# Antibody variants against a Lachnospiraceae ubiquitin-like protein

The target was a ubiquitin-like domain-containing protein from Lachnospiraceae, or possibly one domain of it.

Target sequence: MIVLTICTEYNNGKIDVSVKPEQRIRDVLDILNDNSALTLEVPPEGISVRSWRQKTYVNPYLTFKQAGIRHGDRLTVM

Starting antibody Fv: VH: QITLKESGPTLVKPTQTLTLTCTFSGFSLSTRGIHASWIRQPPGKALEWLASIYERGVKSYNPSLKSRLTVTKDTSKNQVVLTMTNMDPVDTATYYCARIYNSAFDYWGQGTLVTVSS VL: DIQMTQSPSSLSTSVGDRVTITCRASQDISDGLAWYQQKPGKAPKLLIYDADSLQSGVASRFSGSGSGTDFTFTISSLQPEDVATYFCQQYYILPYTFGQGTKLEIK

Backbone model:
């Protein structure tokens, strides 16, 4: 399990979440949206995700492990 | 080469609606991770963010102006349009469009001065 | 809303001098801060993003530092072409907000 901060740029949404490194980024975002923990304005497969530590976009179709996301990372959805 | 160009009226009467168009060149608005914003600067004052439109059409507005603003995007024309209703002399400003990439405004238009007076 | 306060409002100095401009946020914005250069009649130009990262194509004499609430922009050796207004901008939380700008002139 790794703990992340996930933010949505366009509505100031923010949540700290515990995820498994083997989960796909888009699947976790979809779960958070479905349970109203974040409000996504579009489906996860159609969004940009920025890693603050990596200072660039990550591919949301990857798992957290494949995208190089680590414990304590902050992601912004745009 | 990336350029942004604002176009629209330079003189508007109070209560009228302002419509400004930003035309983008050198890249496509459908490019992944590219978003757009409108920002204004009243004479002698700080810049003020107005609105953003994200790659998939999600919109965000400055809460202080939200009831007066509409932003739209036409990717086939590579354009973003701002509409601002009920203009007042205090809205006199230079209006800029800007590109968002990686959260920063990495390219800006040269701006267009809009004067609101009787 | 996050207020951004720049200091100084204006600065006049000589070619070759080190220039320092500060920006203070009214609350913690982590490193979500950019610095822009704007010459009269011209589009703003992004110089620094994420507080300390140099934008591609920007001269290495420009740098940024800071995190949280206090940020610094530096020109290591002022050049004649650096005459402009410089402003900071936070993008940590909507609405995006800007400093009032610092007008830089050469003596």
């Amino acid at each position: 399990m790794i703990v992340l901060t996930i933010c949505t740029e366009y509505n100031n949404g923010k949540i700290d979440v515990s995820v498994k490194p083997e989960q796909r980024i888009r699947d976790v975002l979809d779960i958070l949206n479905d349970n109203s923990a974040l409000t996504l304005e579009v489906p996860p497969e159609g969004i940009s995700v920025r890693s603050w530590r990596q200072k660039t976009y990550v591919n949301p179709y990857l798992t957290f492990k494949q995208a190089g996301i680590r414990h304590g990372d902050r992601l912004t959805v745009m | 080469q990336i350029t942004l160009k604002e176009s629209g009226p330079t003189l508007v009467k109070p209560t009228q609606t302002l419509t400004l168009t930003c035309t983008f060149s050198g890249f496509s608005l459908s490019t992944r991770g590219i978003h757009a914003s409108w920002i204004r600067q009243p004479p002698g004052k700080a810049l003020e963010w107005l609105a953003s439109i994200y790659e998939r059409g999600v919109k965000s507005y400055n809460p202080s102006l939200k009831s007066r603003l509409t932003v739209t995007k036409d990717t086939s024309k590579n354009q973003v349009v701002l509409t601002m209703t009920n203009m007042d002399p205090v809205d006199t400003a230079t209006y800029y469009c800007a590109r968002i990439y990686n959260s920063a405004f990495d390219y800006w238009g040269q701006g267009t001065l809009v004067t609101v007076s009787s | 809303d996050i207020q951004m306060t720049q200091s100084p409002s204006s600065l006049s100095t000589s070619v070759g001098d080190r220039v320092t401009i500060t920006c203070r946020a009214s609350q913690d914005i982590s490193d979500g801060l950019a610095w822009y250069q704007q010459k009269p009649g011209k589009a703003p130009k992004l110089l620094i993003y994420d507080a300390d990262s140099l934008q591609s194509g920007v001269a290495s004499r420009f740098s940024g530092s800071g995190s949280g609430t206090d940020f610094t922009f530096t020109i290591s050796s002022l050049q004649p072409e650096d005459v402009a207004t410089y402003f900071c901008q936070q993008y940590y939380i909507l609405p995006y907000t800007f400093g009032q700008g610092t007008k830089l002139e050469i003596k």

The target site combined strands bearing Asn12, Arg50, Lys55, Tyr57, Arg74 and Met78 with loops containing Glu9, Tyr10, Leu40 to Ile47, and Trp52. Numbering is sequential along each chain and follows no antibody scheme.

Every structure and every effect on binding described here was computed, not measured. Each step altered the best design so far, called the template.

## Step 1: heavy-chain p.Ser60Glu/p.Tyr101Arg

Charges replaced heavy-chain Ser60 and Tyr101, which lay against target Tyr10 and Tyr57, respectively. Predicted affinity fell sharply. No reliable pose emerged, but these aromatic patches may have suited neutral partners better.

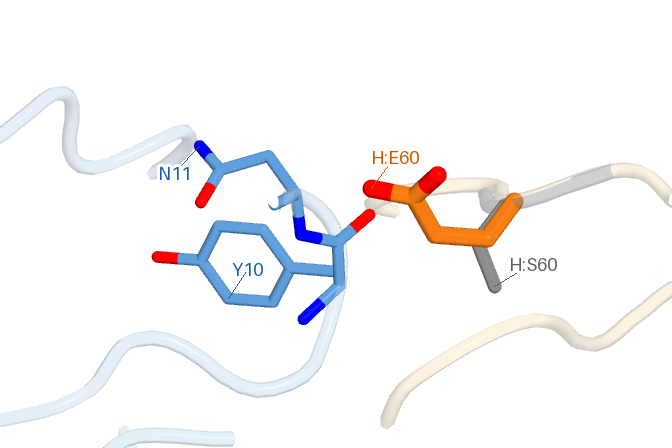
Heavy-chain p.Ser60Glu laid onto the template's pose, with the old side chain gray, the new one orange, and target Tyr10 and Asn11 blue. Only one of the repeated predictions is pictured each time, with dashes for its possible hydrogen bonds; the discussion ignores those that don't recur across predictions.

## Step 2: heavy-chain p.Val58Asn/p.Asn102Gln

Heavy-chain Val58 touched target Tyr10, Glu41 and Val42, while Asn102 in CDR-H3 met target Arg50, Lys55 and Tyr57. The variant ranked about the same and was not kept. Asn58 lost the Glu41 contact; Gln102 lost a hydrogen bond to the Lys55 backbone but added packing against Tyr57, perhaps compensating.

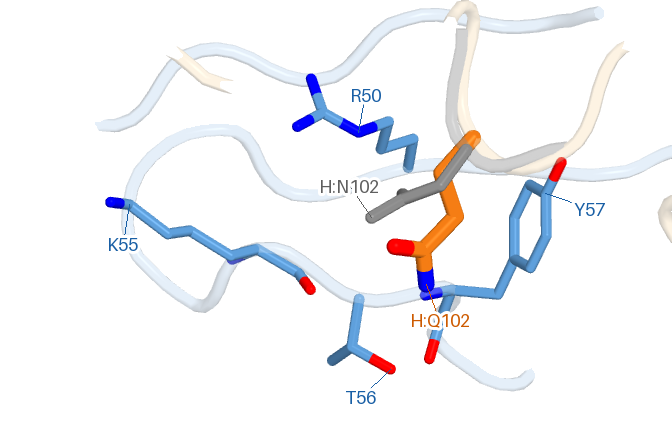
Heavy-chain p.Asn102Gln beside target Arg50, Lys55 and Tyr57.

## Step 3: heavy-chain p.Arg32Pro/p.Ser103Gly, light-chain p.Leu94Pro

Heavy-chain Arg32 grazed the target and Ser103 touched target Arg50. Light-chain Leu94 rested on target Tyr10 and Asn12, its backbone hydrogen-bonding to the latter. Computed binding dropped steeply. The complex could not be modelled reliably; two prolines and a glycine may have reshaped the loops.

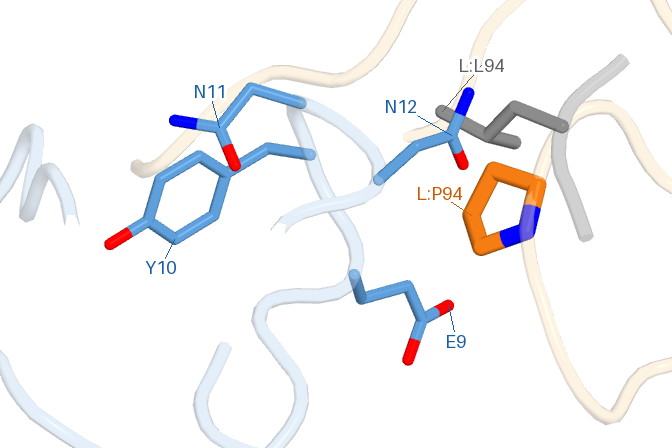
Light-chain p.Leu94Pro near target Tyr10 and Asn12.

## Step 4: heavy-chain p.Arg32Thr, light-chain p.Gly32Leu

Heavy-chain Arg32 skimmed the target around Ile47 and Val58, and light-chain Gly32 brushed target Trp52. The pair ranked worse. With the pose uncertain, contacts offered no explanation.

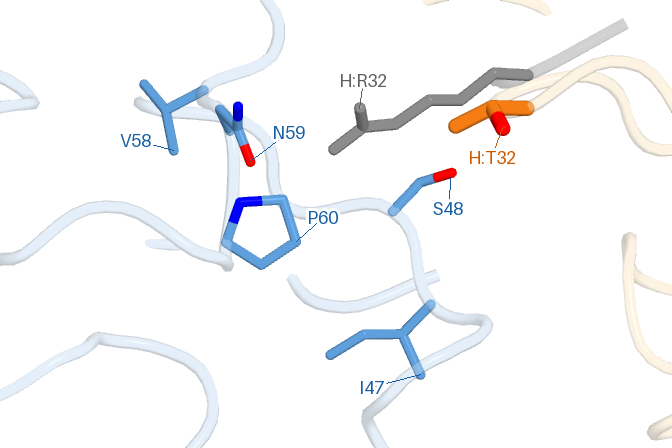
Heavy-chain p.Arg32Thr near target Ile47, Ser48 and Val58.

## Step 5: heavy-chain p.Glu55Asn, light-chain p.Leu94Pro

Heavy-chain Glu55 hydrogen-bonded to target Ser48, and light-chain Leu94 engaged target Tyr10 and Asn12. The changes were predicted to impair binding greatly. No dependable pose resulted, possibly because two separate attachments were disturbed together.

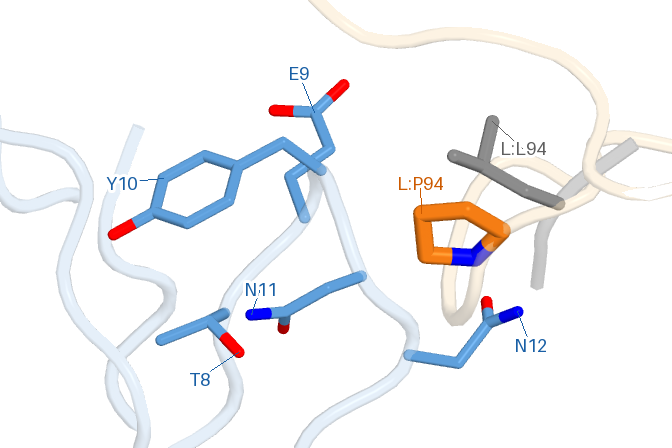
Light-chain p.Leu94Pro alongside target Thr8 to Asn12.

## Step 6: heavy-chain p.Arg32Tyr/p.Val58Leu

Heavy-chain Arg32 in CDR-H1 made only glancing contacts, whereas Val58 in CDR-H2 sat against target Tyr10, Glu41 and Val42. Predicted affinity rose, and this became the template. Tyr32 packed against target Ser48 and Tyr57 and hydrogen-bonded to the backbone of target Val58; Leu58 kept Tyr10 and Glu41. The ring plausibly filled underused space, although neither change was isolated.

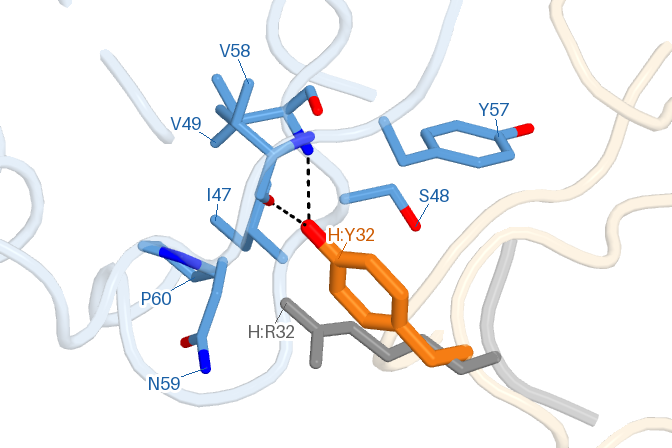
Heavy-chain p.Arg32Tyr with target Ser48, Tyr57 and Val58.

## Step 7: heavy-chain p.Tyr32Leu

Leucine replaced the tyrosine that met target Ser48, Tyr57 and Val58. This single change ranked far worse. No pose was trustworthy, suggesting that hydrophobic bulk could not replace tyrosine's reach and hydrogen bonding.

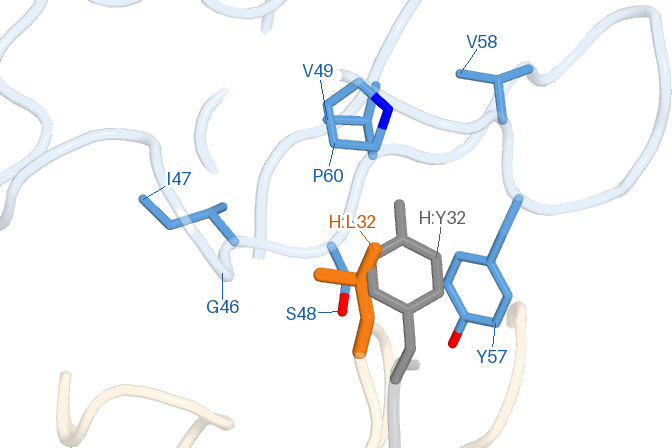
Heavy-chain p.Tyr32Leu overlaid on the template's pose, near target Ser48, Tyr57 and Val58.

## Step 8: heavy-chain p.Leu58Val, light-chain p.Leu94Pro

Heavy-chain Leu58 touched target Tyr10 and Glu41, and light-chain Leu94 held target Tyr10 and Asn12. Computed binding went down. Valine regained target Val42, but proline lost the Tyr10 contact and the Asn12 hydrogen bond, and light-chain Ile93 left Asn12. Proline's lack of a backbone NH may have contributed.

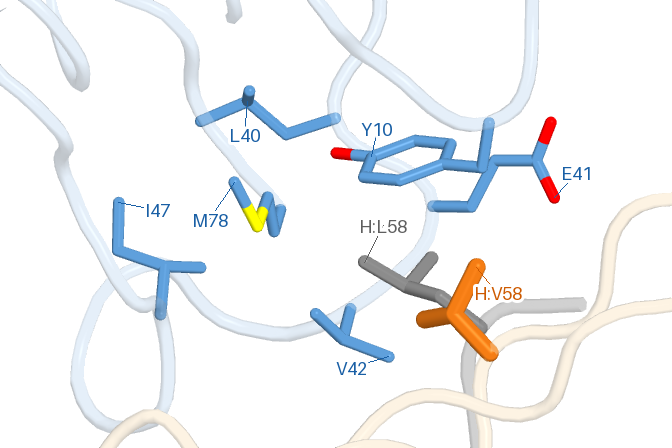
Heavy-chain p.Leu58Val among target Tyr10, Glu41 and Val42.

## Step 9: heavy-chain p.Ser103Gly, light-chain p.Leu94Pro/p.Tyr96Arg

Heavy-chain Ser103 touched target Arg50. In CDR-L3, Leu94 met target Tyr10 and Asn12, and Tyr96 packed against and hydrogen-bonded to target Glu9. The changes were predicted to improve binding greatly, and all three were carried forward.

Arg96 formed a salt bridge with Glu9, Pro94 lay against Glu9 and Asn12, and Gly103 scarcely reached Arg50. Heavy-chain Tyr54 gained a hydrogen bond to Glu9, while heavy-chain Glu55 lost its bond to target Ser48. Charge pairing was a likely benefit, since the other two changes had appeared only in poorer variants, but arginine was never introduced alone.

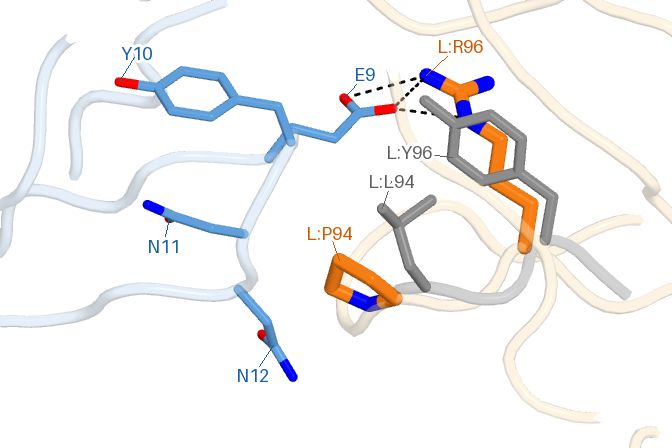
Light-chain p.Leu94Pro/p.Tyr96Arg with target Glu9, Tyr10 and Asn12.

## Step 10: heavy-chain p.Leu58Asn

A polar amide replaced the leucine beside target Tyr10 and Glu41. The variant ranked better and became the template. Asn58 touched target Tyr10 and Val42. Heavy-chain Arg56 traded a hydrogen bond to Tyr10 for one to the Val42 backbone and gained packing on target Val42 and Pro44, although heavy-chain Tyr32 lost contacts with target Ser48 and Val58. Asparagine may have helped Arg56 settle against the loop, a benefit not evident in the different background of step 2.

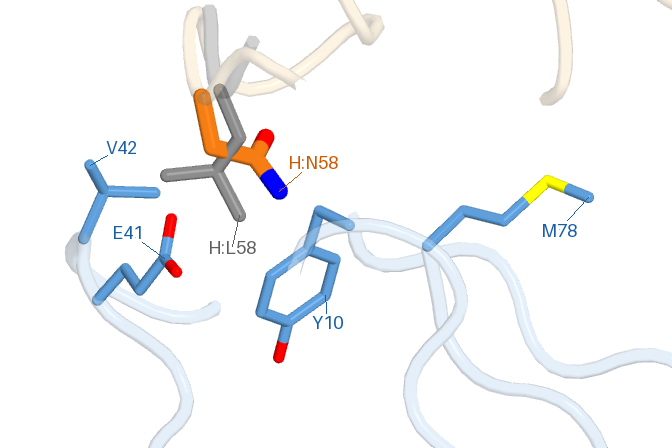
Heavy-chain p.Leu58Asn beside target Tyr10, Glu41 and Val42.

## Step 11: heavy-chain p.Tyr32Pro/p.Asn58Pro/p.Asn102Gln

In the heavy chain, Tyr32 now met target Ile47 and Tyr57, Asn58 touched target Tyr10 and Val42, and Asn102 hydrogen-bonded to target Arg50, Lys55 and Tyr57. By the model, the variant was far less likely to bind. It had no reliable pose, perhaps because all three heavy-chain binding loops were disturbed.

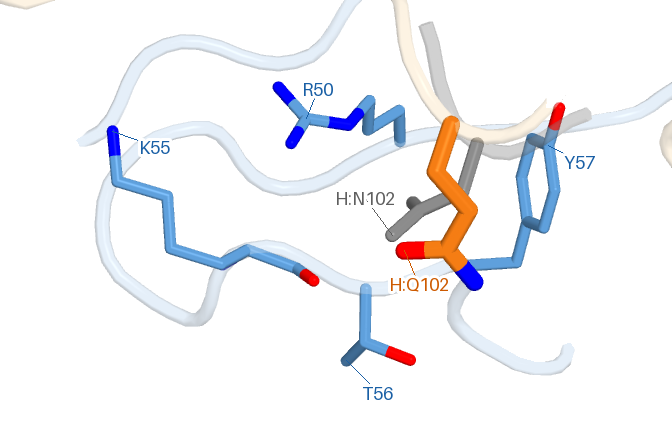
Heavy-chain p.Asn102Gln near target Arg50 and Lys55 to Tyr57.

## Step 12: light-chain p.Tyr91Phe

This change removed the hydroxyl from a ring resting on target Trp52. Computed binding was essentially unchanged, and the template stayed. Phe91 kept the contact, suggesting that the hydroxyl added little.

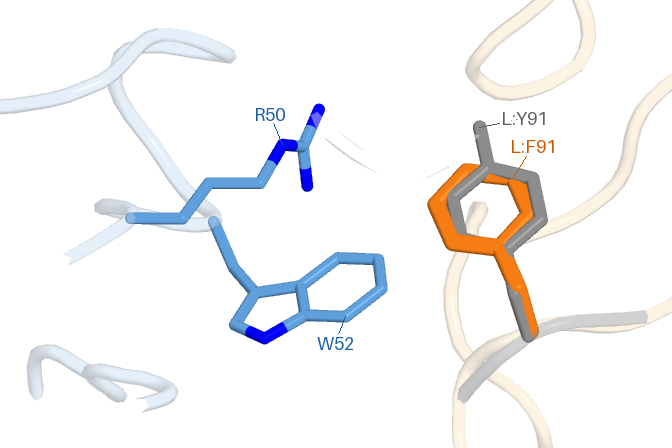
Light-chain p.Tyr91Phe with target Arg50 and Trp52.

## Step 13: heavy-chain p.Ile100Met, light-chain p.Tyr92Phe/p.Arg96Asn

Heavy-chain Ile100 grazed target Glu9 and Met78. Light-chain Tyr92 touched target Trp52 and hydrogen-bonded to target Arg74, while light-chain Arg96 paired with Glu9. Predicted affinity fell steeply. The pose was unresolved, but removing both the charge and the hydroxyl probably cost polar contacts.

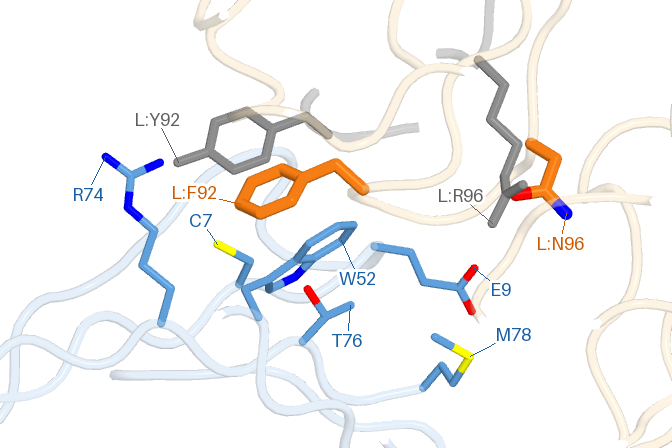
Light-chain p.Tyr92Phe/p.Arg96Asn near target Glu9, Trp52 and Arg74.

## Step 14: heavy-chain p.Tyr32Pro, light-chain p.Arg96Phe

Heavy-chain Tyr32 hydrogen-bonded to the target Ile47 backbone and leaned on target Tyr57; light-chain Arg96 bridged to target Glu9. The variant ranked far worse. No convincing pose emerged, plausibly because proline could not supply that bond, nor phenylalanine that charge.

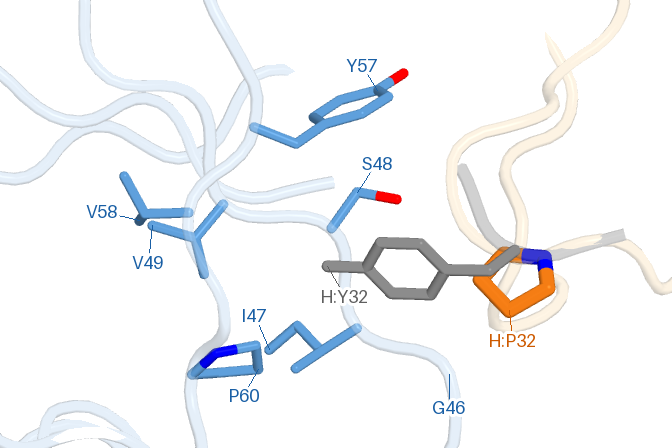
Heavy-chain p.Tyr32Pro superimposed on the template's pose, with target Ile47 and Tyr57.

## Step 15: heavy-chain p.Glu55His/p.Asn58Pro/p.Asn102Gln

Heavy-chain Glu55 lay against target Gly46, Asn58 against target Tyr10 and Val42, and Asn102 along target Arg50 and Lys55 to Tyr57. Computed binding went down sharply. Without a dependable pose the cause was unclear, though proline may have distorted CDR-H2.

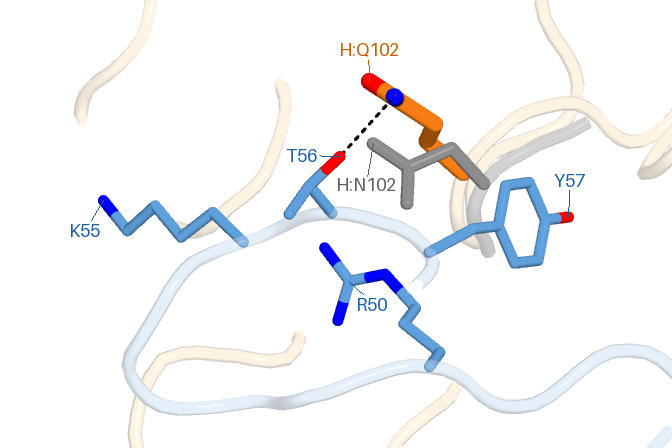
Heavy-chain p.Asn102Gln alongside target Arg50, Thr56 and Tyr57.

## Step 16: heavy-chain p.Tyr32Arg/p.Arg56Tyr, light-chain p.Gly32Leu

Heavy-chain Arg56 hydrogen-bonded to the backbones of target Leu40, Val42 and Met78. Heavy-chain Tyr32 met target Ile47 and Tyr57, and light-chain Gly32 brushed target Trp52. The changes were predicted to impair binding severely.

Tyr56 packed against the target without those bonds, and Arg32 bonded to the target Glu45 and Ile47 backbones but left Tyr57. Leu32 reached Trp52, while light-chain Tyr91 lost it and light-chain Tyr92 lost its bond to target Arg74. The new contacts apparently could not repay these losses.

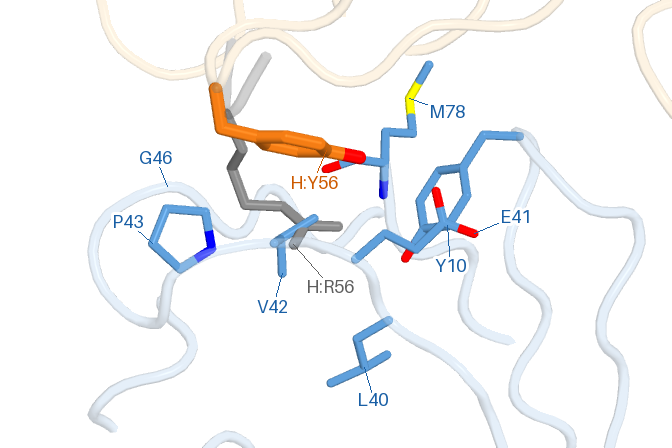
Heavy-chain p.Arg56Tyr among target Tyr10, Leu40, Val42 and Met78.

## Step 17: heavy-chain p.Arg56Tyr/p.Tyr101Phe

Heavy-chain Arg56 ran along the target's Leu40 to Ile47 loop, and Tyr101 rested on target Tyr57. The model rated this variant far less likely to bind. Phe101 kept Tyr57, whereas Tyr56 packed only against target Gly46. Losing arginine's backbone bonds was the likelier cause, though the changes were not separated.

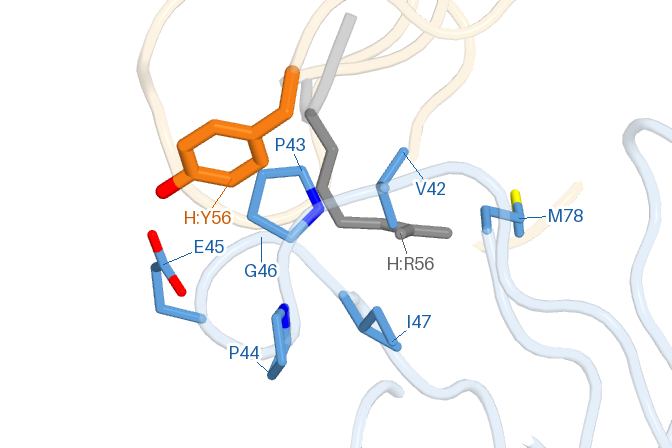
Heavy-chain p.Arg56Tyr beside target Val42 to Ile47 and Met78.

## The best design and what the target wants

The step 10 template was best overall and ranked far better than the start. It carried heavy-chain p.Arg32Tyr/p.Val58Asn/p.Ser103Gly and light-chain p.Leu94Pro/p.Tyr96Arg.

Final sequence: VH: QITLKESGPTLVKPTQTLTLTCTFSGFSLSTYGIHASWIRQPPGKALEWLASIYERGNKSYNPSLKSRLTVTKDTSKNQVVLTMTNMDPVDTATYYCARIYNGAFDYWGQGTLVTVSS VL: DIQMTQSPSSLSTSVGDRVTITCRASQDISDGLAWYQQKPGKAPKLLIYDADSLQSGVASRFSGSGSGTDFTFTISSLQPEDVATYFCQQYYIPPRTFGQGTKLEIK

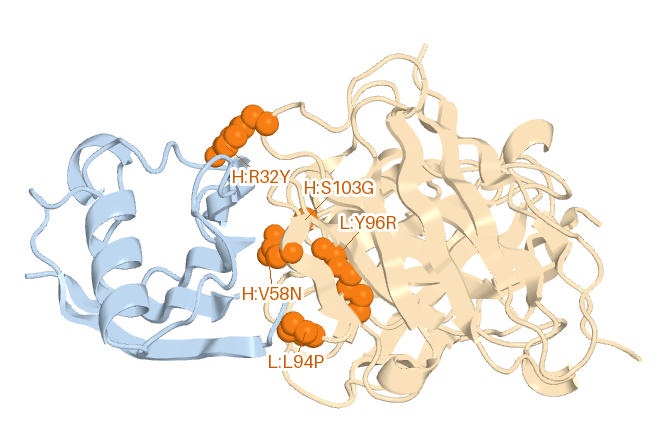
The final complex, with the target pale blue, the binder pale orange, and side chains differing from the start as orange spheres.

In the heavy chain, the predictions favored a hydrogen-bonding aromatic, tyrosine, at 32 and a small amide, asparagine, at 58; each outranked leucine in a single change. Evidence from combined changes also favored heavy-chain Arg56, a long hydrogen-bond donor for the target's loop backbone, and positively charged light-chain Arg96 opposite target Glu9.

Around these, the favored design kept heavy-chain Asn102 bonded to the target's strands and light-chain rings at 91 and 92 against target Trp52, with phenylalanine tolerated at 91. Light-chain Asp50 and Asp52 paired with target Arg50 and Lys55 but were never varied.

The predictions disfavored variants that replaced either of those arginines, put proline at heavy-chain 32 or 58, or put leucine at light-chain 32, although these changes always came with others. Light-chain Pro94 depended on context, and was favored only when light-chain Arg96 and heavy-chain Gly103 both accompanied it.